A binder for the HTH-type transcriptional regulator TtuA faces a surface where aromatic and aliphatic side chains lie among charges and exposed backbone. It has to cover the greasy patches while offering partners to the polar groups it cuts off from water.

Target sequence: MLMIMDTMLSLRVFCLVAEFKSFTGAAGRLNLSPAMVSKHVMHLEKRLGSRLLNRTSRSVTLTETGALYFSQTKQMLEGLDELEASIGNVTVAPRGTLKFSAPVWAASSGFVDLLAEYNQHYPDVSLDMDLSGRITNMVDEGFDLALRAMSSDRLDPGLVARPLATIEFRLMASPDYLNHAGRPQTIAGLNGHAMLRYNGISVSESIFFGSHNERLKVTVRNVLLSSNETLLHLAALRGMGMVFLPEWLVAEDLKAGRLELLFPETIGVSNTLHAVYPSRKYLSAKVRTFIDFLVLRSPQLF

The starting design, a helical minibinder of 77 residues: MIDILIQNMTKEMKKDFMEELAEELSKLSFEEAAETINNDLSKLTGGSPEGYELFKRNYPILAEGYEKLYEEAKKRE

Predicted starting complex, target first:
Amino acid sequence: MLMIMDTMLSLRVFCLVAEFKSFTGAAGRLNLSPAMVSKHVMHLEKRLGSRLLNRTSRSVTLTETGALYFSQTKQMLEGLDELEASIGNVTVAPRGTLKFSAPVWAASSGFVDLLAEYNQHYPDVSLDMDLSGRITNMVDEGFDLALRAMSSDRLDPGLVARPLATIEFRLMASPDYLNHAGRPQTIAGLNGHAMLRYNGISVSESIFFGSHNERLKVTVRNVLLSSNETLLHLAALRGMGMVFLPEWLVAEDLKAGRLELLFPETIGVSNTLHAVYPSRKYLSAKVRTFIDFLVLRSPQLF
Amino acid sequence: MIDILIQNMTKEMKKDFMEELAEELSKLSFEEAAETINNDLSKLTGGSPEGYELFKRNYPILAEGYEKLYEEAKKRE
């Protein structure tokens, strides 16, 4: 019994080694020797029958199995810490890496101001933000939460969605473009206009426009296609064509007259941005505080 | 950003998208249309079985639409 490694400590050791990518870093944090840290990791690997870490002369990296084990056990340990603090009436200080996904257009100065404010309140939390936009299994890839614009469709069992803000998507173009290409007076007048298109999937030059009681098929000329909305935004500012973007993203351009909306009463989509995260009785302190912070600050940001 | 555009689509917009895409695919051979459909699905799902199941669960109208587009293209084989 006295020679059996404490599995709970071994889990914490492994998670710190993986997070710091360093045996000596984890050793320092836990007041253990690097040799003892190594023994704890080997204990877990023996118990699981699988390697969790690759070791080289450079940095420590996770195996495929190690990455899955790290993401799952980190969340479980953080939840246990929150539970134990709840029983003892103690607040757990948020720390560690908060991994979340968000749409590319969330990379804006206003959102970065929010992130900077959060970091000032919780300096021990590292923010790891994924902007790839791909459809992923949040739990399997170790995301703590996702920011998603959601229709009213079903949410996976075990997930919760907290509304943050309403996002309005609009058709727009620069005055320079409209001056040389002609200003459409109706939705039918959009025929023949240049369009700047997101090309993440296949696109047609025959597009349905309109809302409510008016729906019309329009033929456009796709003049620039990109998987990056920032490039499309910049191209629209240069007068290359019409683009479909979130209104809040271009708020300064609209105010300054660099862009103008086209048929905003009849063309546009309204959707709600949510924080989506696992339904757990005891969320880790970093996740709970970040969600609360988003809910508090989102009305002023969007 | 494809995830955001799909997440914002109403049921009518999803059907419109499928009709728009059907028109483009009708100009292609089966092999070309199948490649186009498979490329779209790979981007939407990340190319994994898990991603494909997530896509079908969260976007059933689009998933069914792609299946119908594939079946229609195959009839021209």

Every structure and every effect on binding described here is computed, not measured. Each round makes replacements in the best design so far, called the incumbent.

## Round 1

Problem: What follows from changing binder Ile2 to Pro in helix 1, with Glu12 to Ala and Glu20 to Asp in helix 2?

Solution: Predicted affinity is about the same, and the starting design stays. The binder shifts, and Pro2, which has no backbone NH, gives up a hydrogen bond to target Tyr198 and lies against Phe244 and Val269. Asp20 trades a hydrogen bond to the target's Phe208 backbone for a salt bridge with Arg215, while Ala12 makes no lasting contact. Gains and losses may cancel.

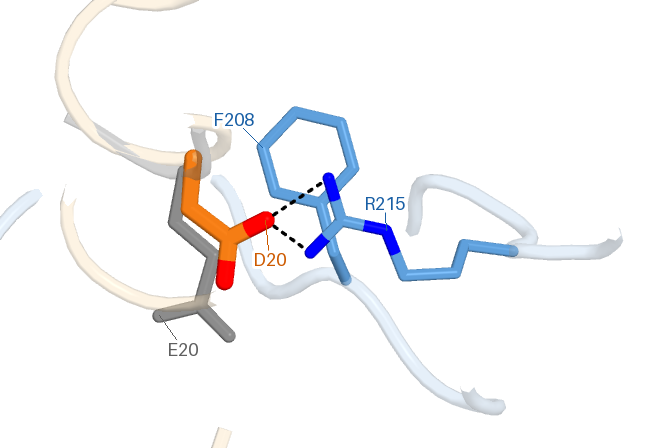
Glu20 to Asp near target Phe208 and Arg215, with the old binder overlaid on the new pose, the old side chain gray, the new one orange and target residues blue. Only one of the repeated predictions is pictured each time, with dashes for its possible hydrogen bonds; some don't hold up in repeat predictions, and the text doesn't count them.

## Round 2

Problem: How does the binder fare with Glu12 to Phe in helix 2, Leu54 to Phe in helix 4 and Tyr59 to Phe in a loop?

Solution: It underperforms in silico and is dropped. In the incumbent, Leu54 and Tyr59 both rest against target Ile135, and Glu12 grazes Arg215. The variant cannot be placed reliably, so contacts do not reveal which replacement is responsible.

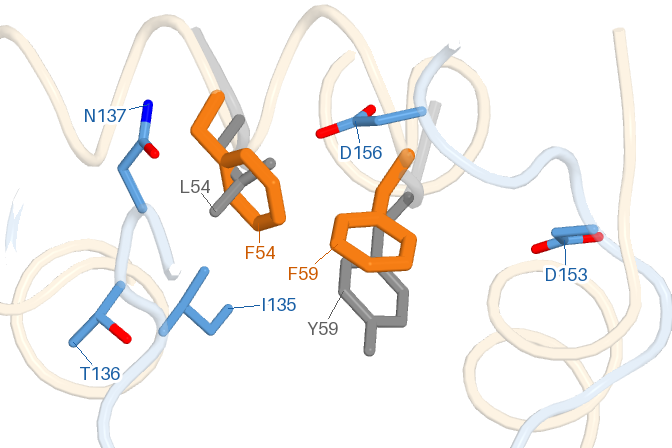
Leu54 to Phe and Tyr59 to Phe, overlaid on the earlier pose near target Ile135, Thr136 and Asn137.

## Round 3

Problem: What is the effect of binder Leu5 to Val in helix 1 and Thr36 to Ile in helix 3?

Solution: The pair is expected to reduce affinity and is not kept. Leu5 lies against target Tyr198, whereas Thr36 only brushes Ser202. Valine is shorter and less favorable in a helix, but without a dependable pose that explanation is a guess.

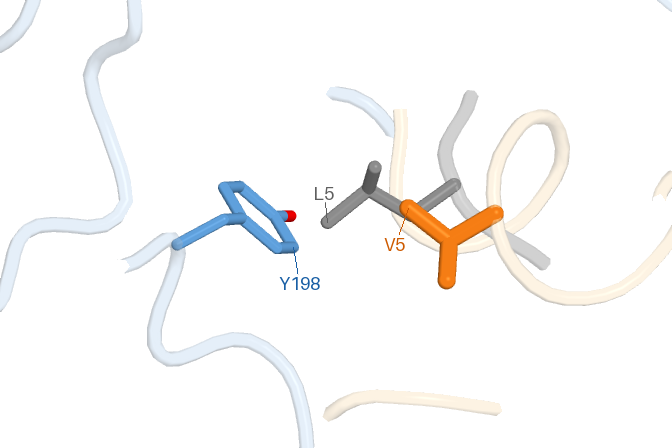
Leu5 to Val beside target Tyr198.

## Round 4

Problem: What does binder Phe55 to Tyr do in helix 4?

Solution: This variant is predicted to bind more weakly, so Phe55 stays. Its ring meets target Ile135, and an added hydroxyl may be costly beside that nonpolar side chain. The variant's placement is too uncertain to confirm this.

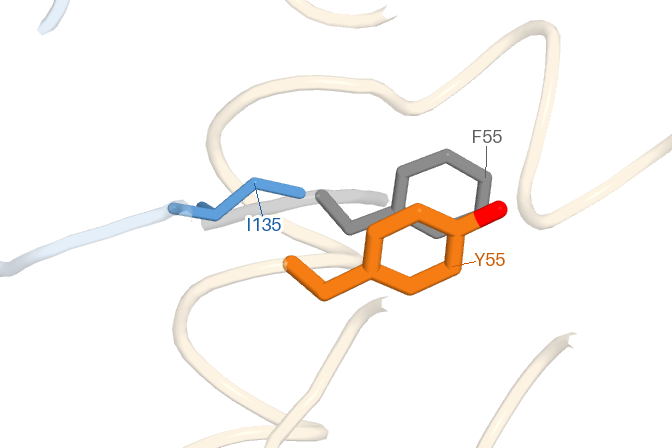
Phe55 to Tyr beside target Ile135.

## Round 5

Problem: What comes of a charge reversal in binder helix 2, Glu24 to Lys?

Solution: Predicted affinity rises, and the variant becomes the incumbent. Glu24 only skims target Val203, Ser204 and Glu205, whereas Lys24 donates a hydrogen bond to the Val203 backbone and lies against Ser204. Removing a negative charge near Glu205 may also help. Elsewhere, binder Ile6 gains contact with target Ile201, and binder Ile2 stops resting on Tyr198.

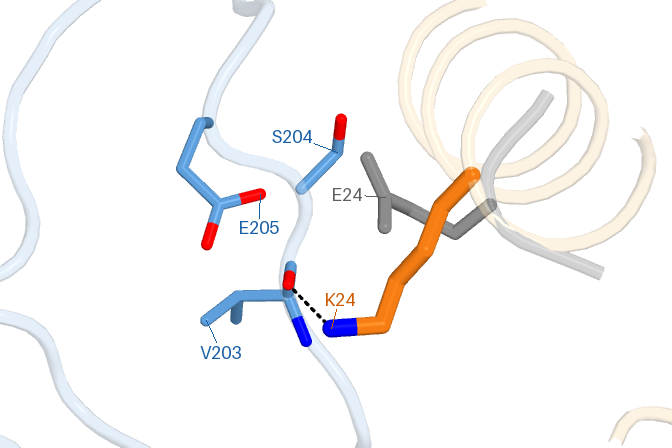
Glu24 to Lys near target Val203, Ser204 and Glu205.

## Round 6

Problem: Does Asn39 to Arg, in binder helix 3, make a difference?

Solution: Predicted affinity holds about level, and the incumbent stands. Asn39 has no lasting contact and Arg39 only grazes target Ser202, which probably adds too little to matter.

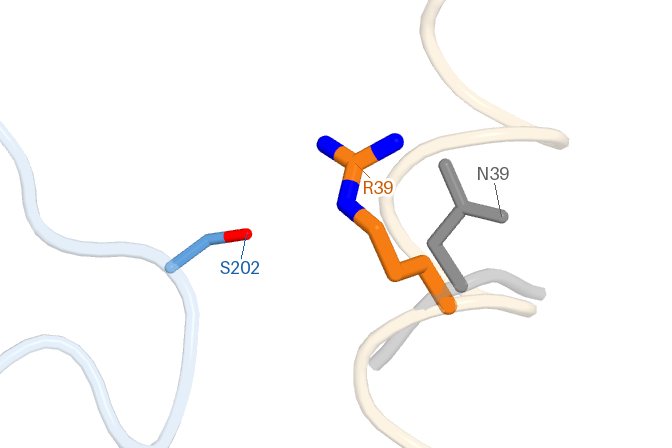
Asn39 to Arg near target Ser202.

## Round 7

Problem: How does the binder respond to Glu20 to Asn in helix 2 and Lys43 to Ser in helix 3?

Solution: It is expected to be a weaker binder, and neither replacement is kept. Glu20 lies along target Ser206, Ile207 and Phe208, hydrogen bonding to the Phe208 backbone. The shorter Asn20 bonds to the Ser206 backbone instead, and binder Lys24 no longer rests on target Ser204. Position 43 makes only glancing contact either way, so helix 2 is the likelier cause, though this is not isolated.

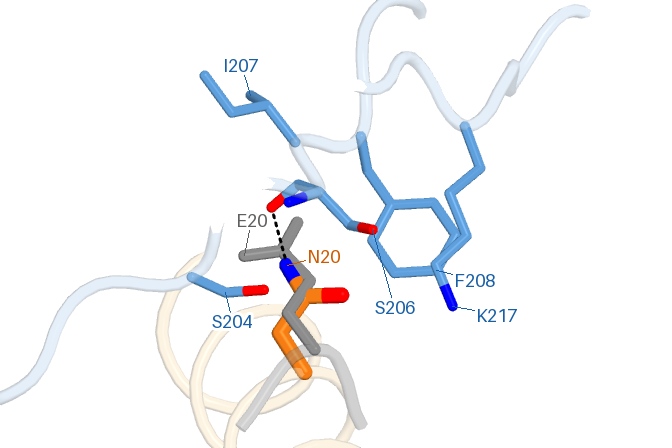
Glu20 to Asn near target Ser204, Ser206, Ile207 and Phe208.

## Round 8

Problem: What happens with Met1 to Gln at the binder's N-terminus, Asp3 to Lys in helix 1 and Arg57 to Val in helix 4?

Solution: Predicted affinity falls sharply, and the incumbent stays. There, Asp3 hydrogen bonds to target Tyr198, Arg57 forms a salt bridge with Asp156, and Met1 hardly reaches the target. Losing those polar pairings is a plausible cause, but the variant has no trustworthy pose.

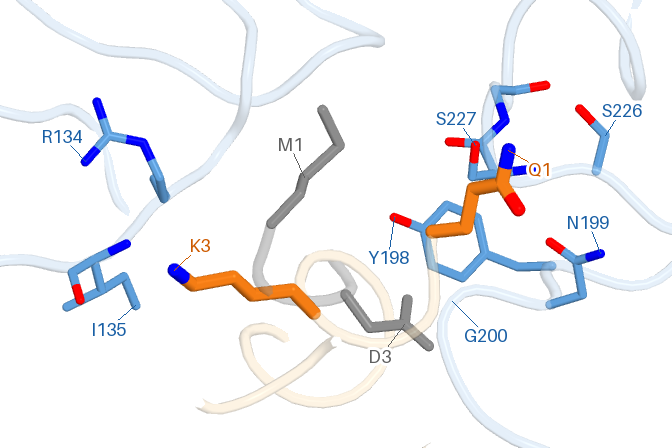
Asp3 to Lys and Met1 to Gln, overlaid on the earlier pose near target Arg134, Ile135 and Tyr198.

## Round 9

Problem: What does binder Ile2 to Leu do in helix 1?

Solution: The variant performs about equally in silico and is not adopted. Ile2 touches target Ile135 in the incumbent, while Leu2 finds no steady partner, suggesting that this contact contributes little.

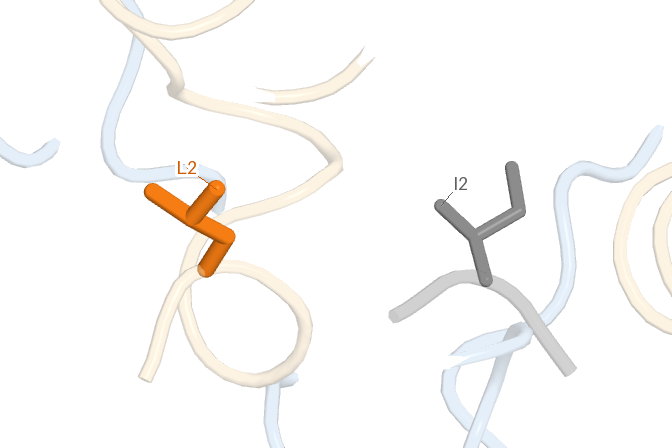
Ile2 to Leu, with the old binder overlaid on the new pose.

## Round 10

Problem: What if binder Ile2 to Leu is combined with Asn39 to Arg and Lys43 to Asn in helix 3?

Solution: The combination is predicted to bind far more tightly and becomes the incumbent. The pose shifts, and Leu2 settles against target Tyr198 and Ile201, its backbone hydrogen bonding to Tyr198. Lys43 only skimmed the surface, but Asn43 touches target Arg134, bonds to the Gly200 backbone and pairs its own backbone with that of Ile135. Arg39 just brushes target Ser202.

Binder Met1 now reaches target Phe169, Tyr198 and Glu229, although binder Ile6, Asn8 and Met13 lose contacts. Since Leu2 and Arg39 each change little alone, Asn43 may be the trigger, but it is not tested alone and may need the others.

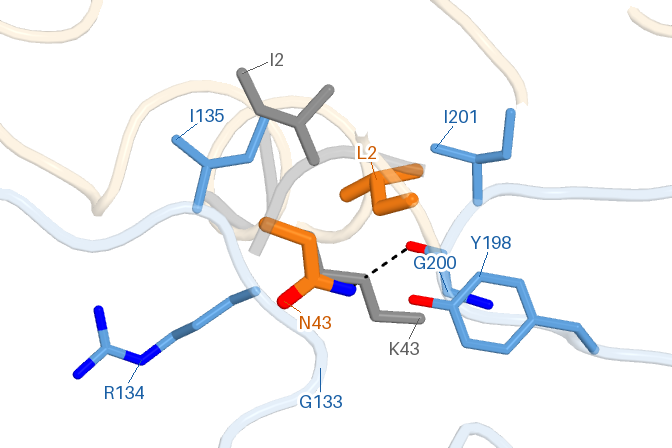
Ile2 to Leu and Lys43 to Asn near target Arg134, Ile135, Tyr198, Gly200 and Ile201, with the old binder overlaid on the new pose.

## Round 11

Problem: What is the effect of Arg57 to Gln in binder helix 4?

Solution: It is expected to reduce affinity greatly, so Arg57 stays. Arginine hydrogen bonds to the backbone of target Asp153 and Leu155, whereas glutamine scarcely reaches Arg154. The pose shifts, and binder Met1 and Gln7 lose contacts with target Phe244 and Ser151, respectively. A long, positive donor here may help orient the whole binder.

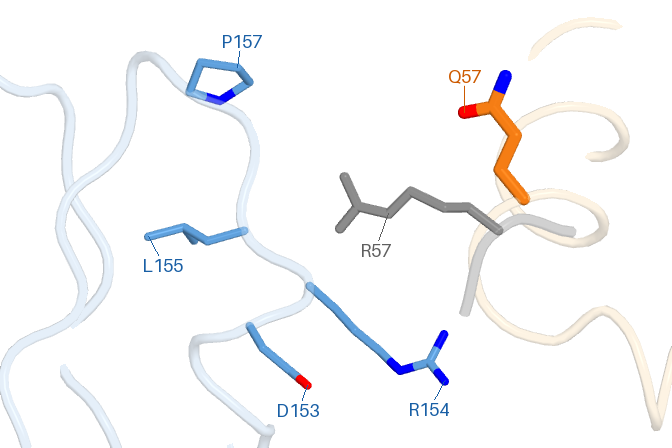
Arg57 to Gln near target Asp153, Arg154 and Leu155.

## Round 12

Problem: How does the binder fare with Ile4 to Val in helix 1 and Glu20 to Lys in helix 2?

Solution: It outperforms the incumbent in silico and takes its place. Val4 keeps contact with target Phe169 and Asn271 but leaves Ala149. Lys20 rests on target Ser204, and the former salt bridge to Lys217 becomes a close approach of like charges. These local changes do not explain the gain. It may arise elsewhere: binder Asp3 gains a salt bridge with target Arg148 and binder Glu12 meets Phe208, though binder Asp16 loses its bridge to Arg215.

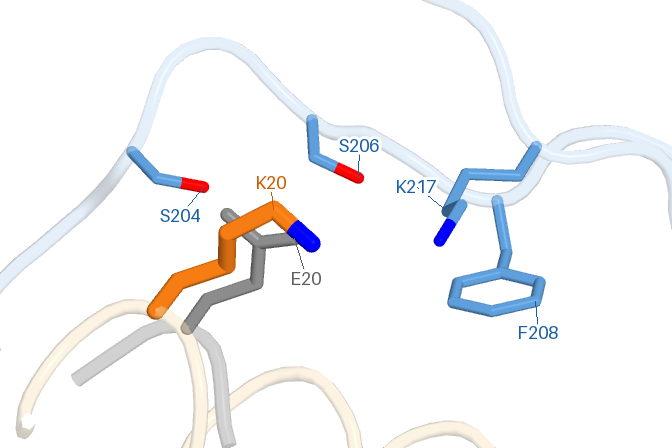
Glu20 to Lys near target Ser204, Ser206, Phe208 and Lys217.

## Round 13

Problem: What does Tyr59 to Phe, in a binder loop, do alone?

Solution: Predicted affinity is essentially unchanged, and Tyr59 stays. Phe59 loses the hydrogen bond to target Arg154 but still lies against it and also touches Met150. The hydroxyl appears dispensable, or its loss is offset.

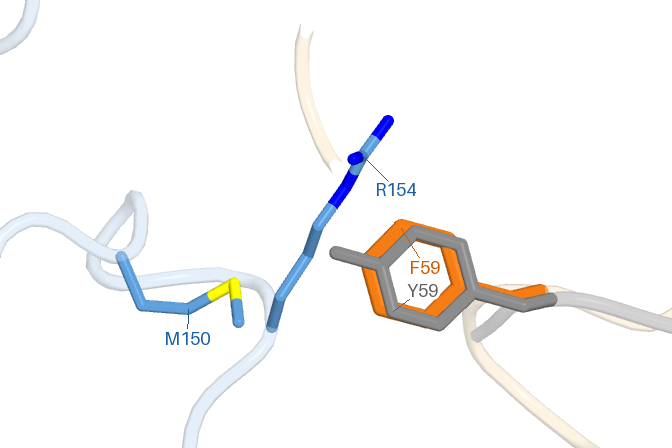
Tyr59 to Phe near target Met150 and Arg154.

## Round 14

Problem: What follows from binder Phe17 to Thr in helix 2 and Thr45 to Met in helix 3?

Solution: The variant is expected to be a much weaker binder and is discarded. Phe17 covers target Ile201, while Thr45 only grazes Ile135. A small, polar threonine probably cannot stand in for the ring, but no reliable pose emerges and Met45 could also be responsible.

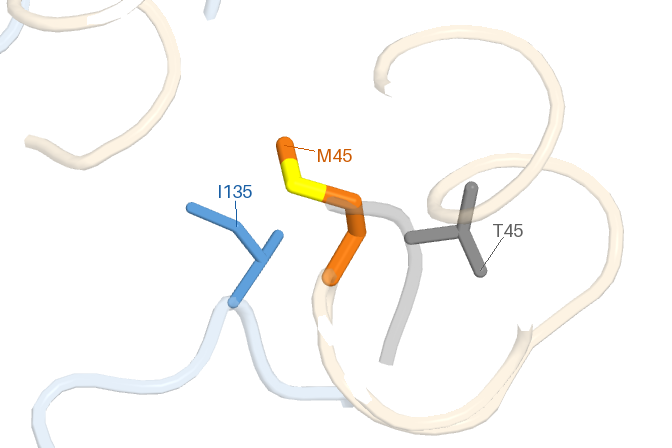
Thr45 to Met, overlaid on the earlier pose near target Ile135.

## Round 15

Problem: What comes of binder Arg39 to Lys in helix 3 and Leu54 to Ile in helix 4?

Solution: The variant is predicted to bind about as tightly, and the incumbent remains. Lys39 loses arginine's hydrogen bond to the target's Asn199 backbone, and Ile54 keeps contact with target Asp156 but not Leu155. These losses appear tolerable.

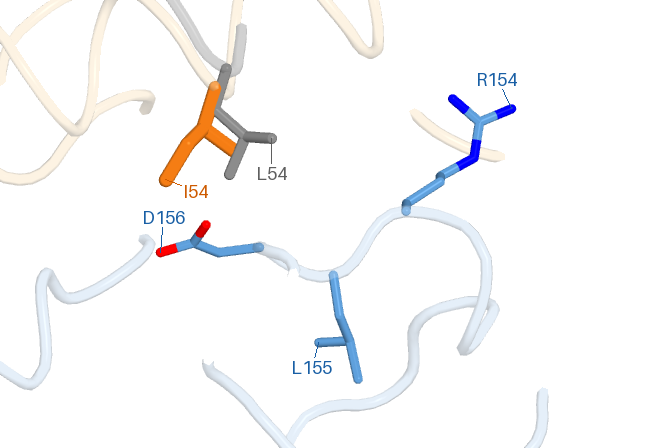
Leu54 to Ile near target Arg154, Leu155 and Asp156.

## The final design

The best design is the incumbent from round 12: MLDVLIQNMTKEMKKDFMEKLAEKLSKLSFEEAAETINRDLSNLTGGSPEGYELFKRNYPILAEGYEKLYEEAKKRE

It carries Ile2 to Leu, Ile4 to Val, Glu20 to Lys, Glu24 to Lys, Asn39 to Arg and Lys43 to Asn. It is predicted to bind far more tightly than the starting design, with a confidently modelled interface.

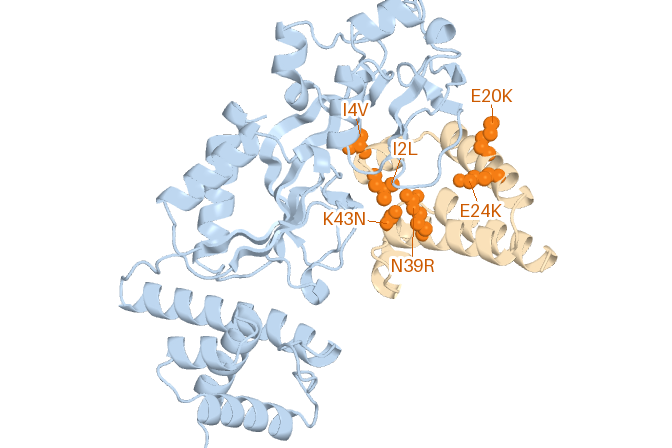
The final complex, with the target pale blue, the binder pale orange and side chains that differ from the start as orange spheres.

## What this target wants

The predictions favor nonpolar side chains at binder positions 1, 2, 4 and 5, over the target patch around Phe169 and Tyr198, with binder Phe17 and Leu44 covering target Ile201. Around these, acidic binder Asp3 and Asp16 pair with target Arg148 and Lys217, and either aromatic ring tried at position 59 suits target Arg154.

They also favor side chains that hydrogen bond to the backbone of the target's loops, as binder Asp40 and Asn43 do. Single replacements support long, positive donors at binder positions 24 and 57, although neither holds a steady contact in the final model.

The predictions argue against glutamine at binder position 57 and tyrosine at 55. Shrinking Phe17 or Leu5 and reversing the charge of Asp3 are suspect, but are tested only in combination. Position 20 need not be acidic, and replacements that change little alone can still belong to a favored combination.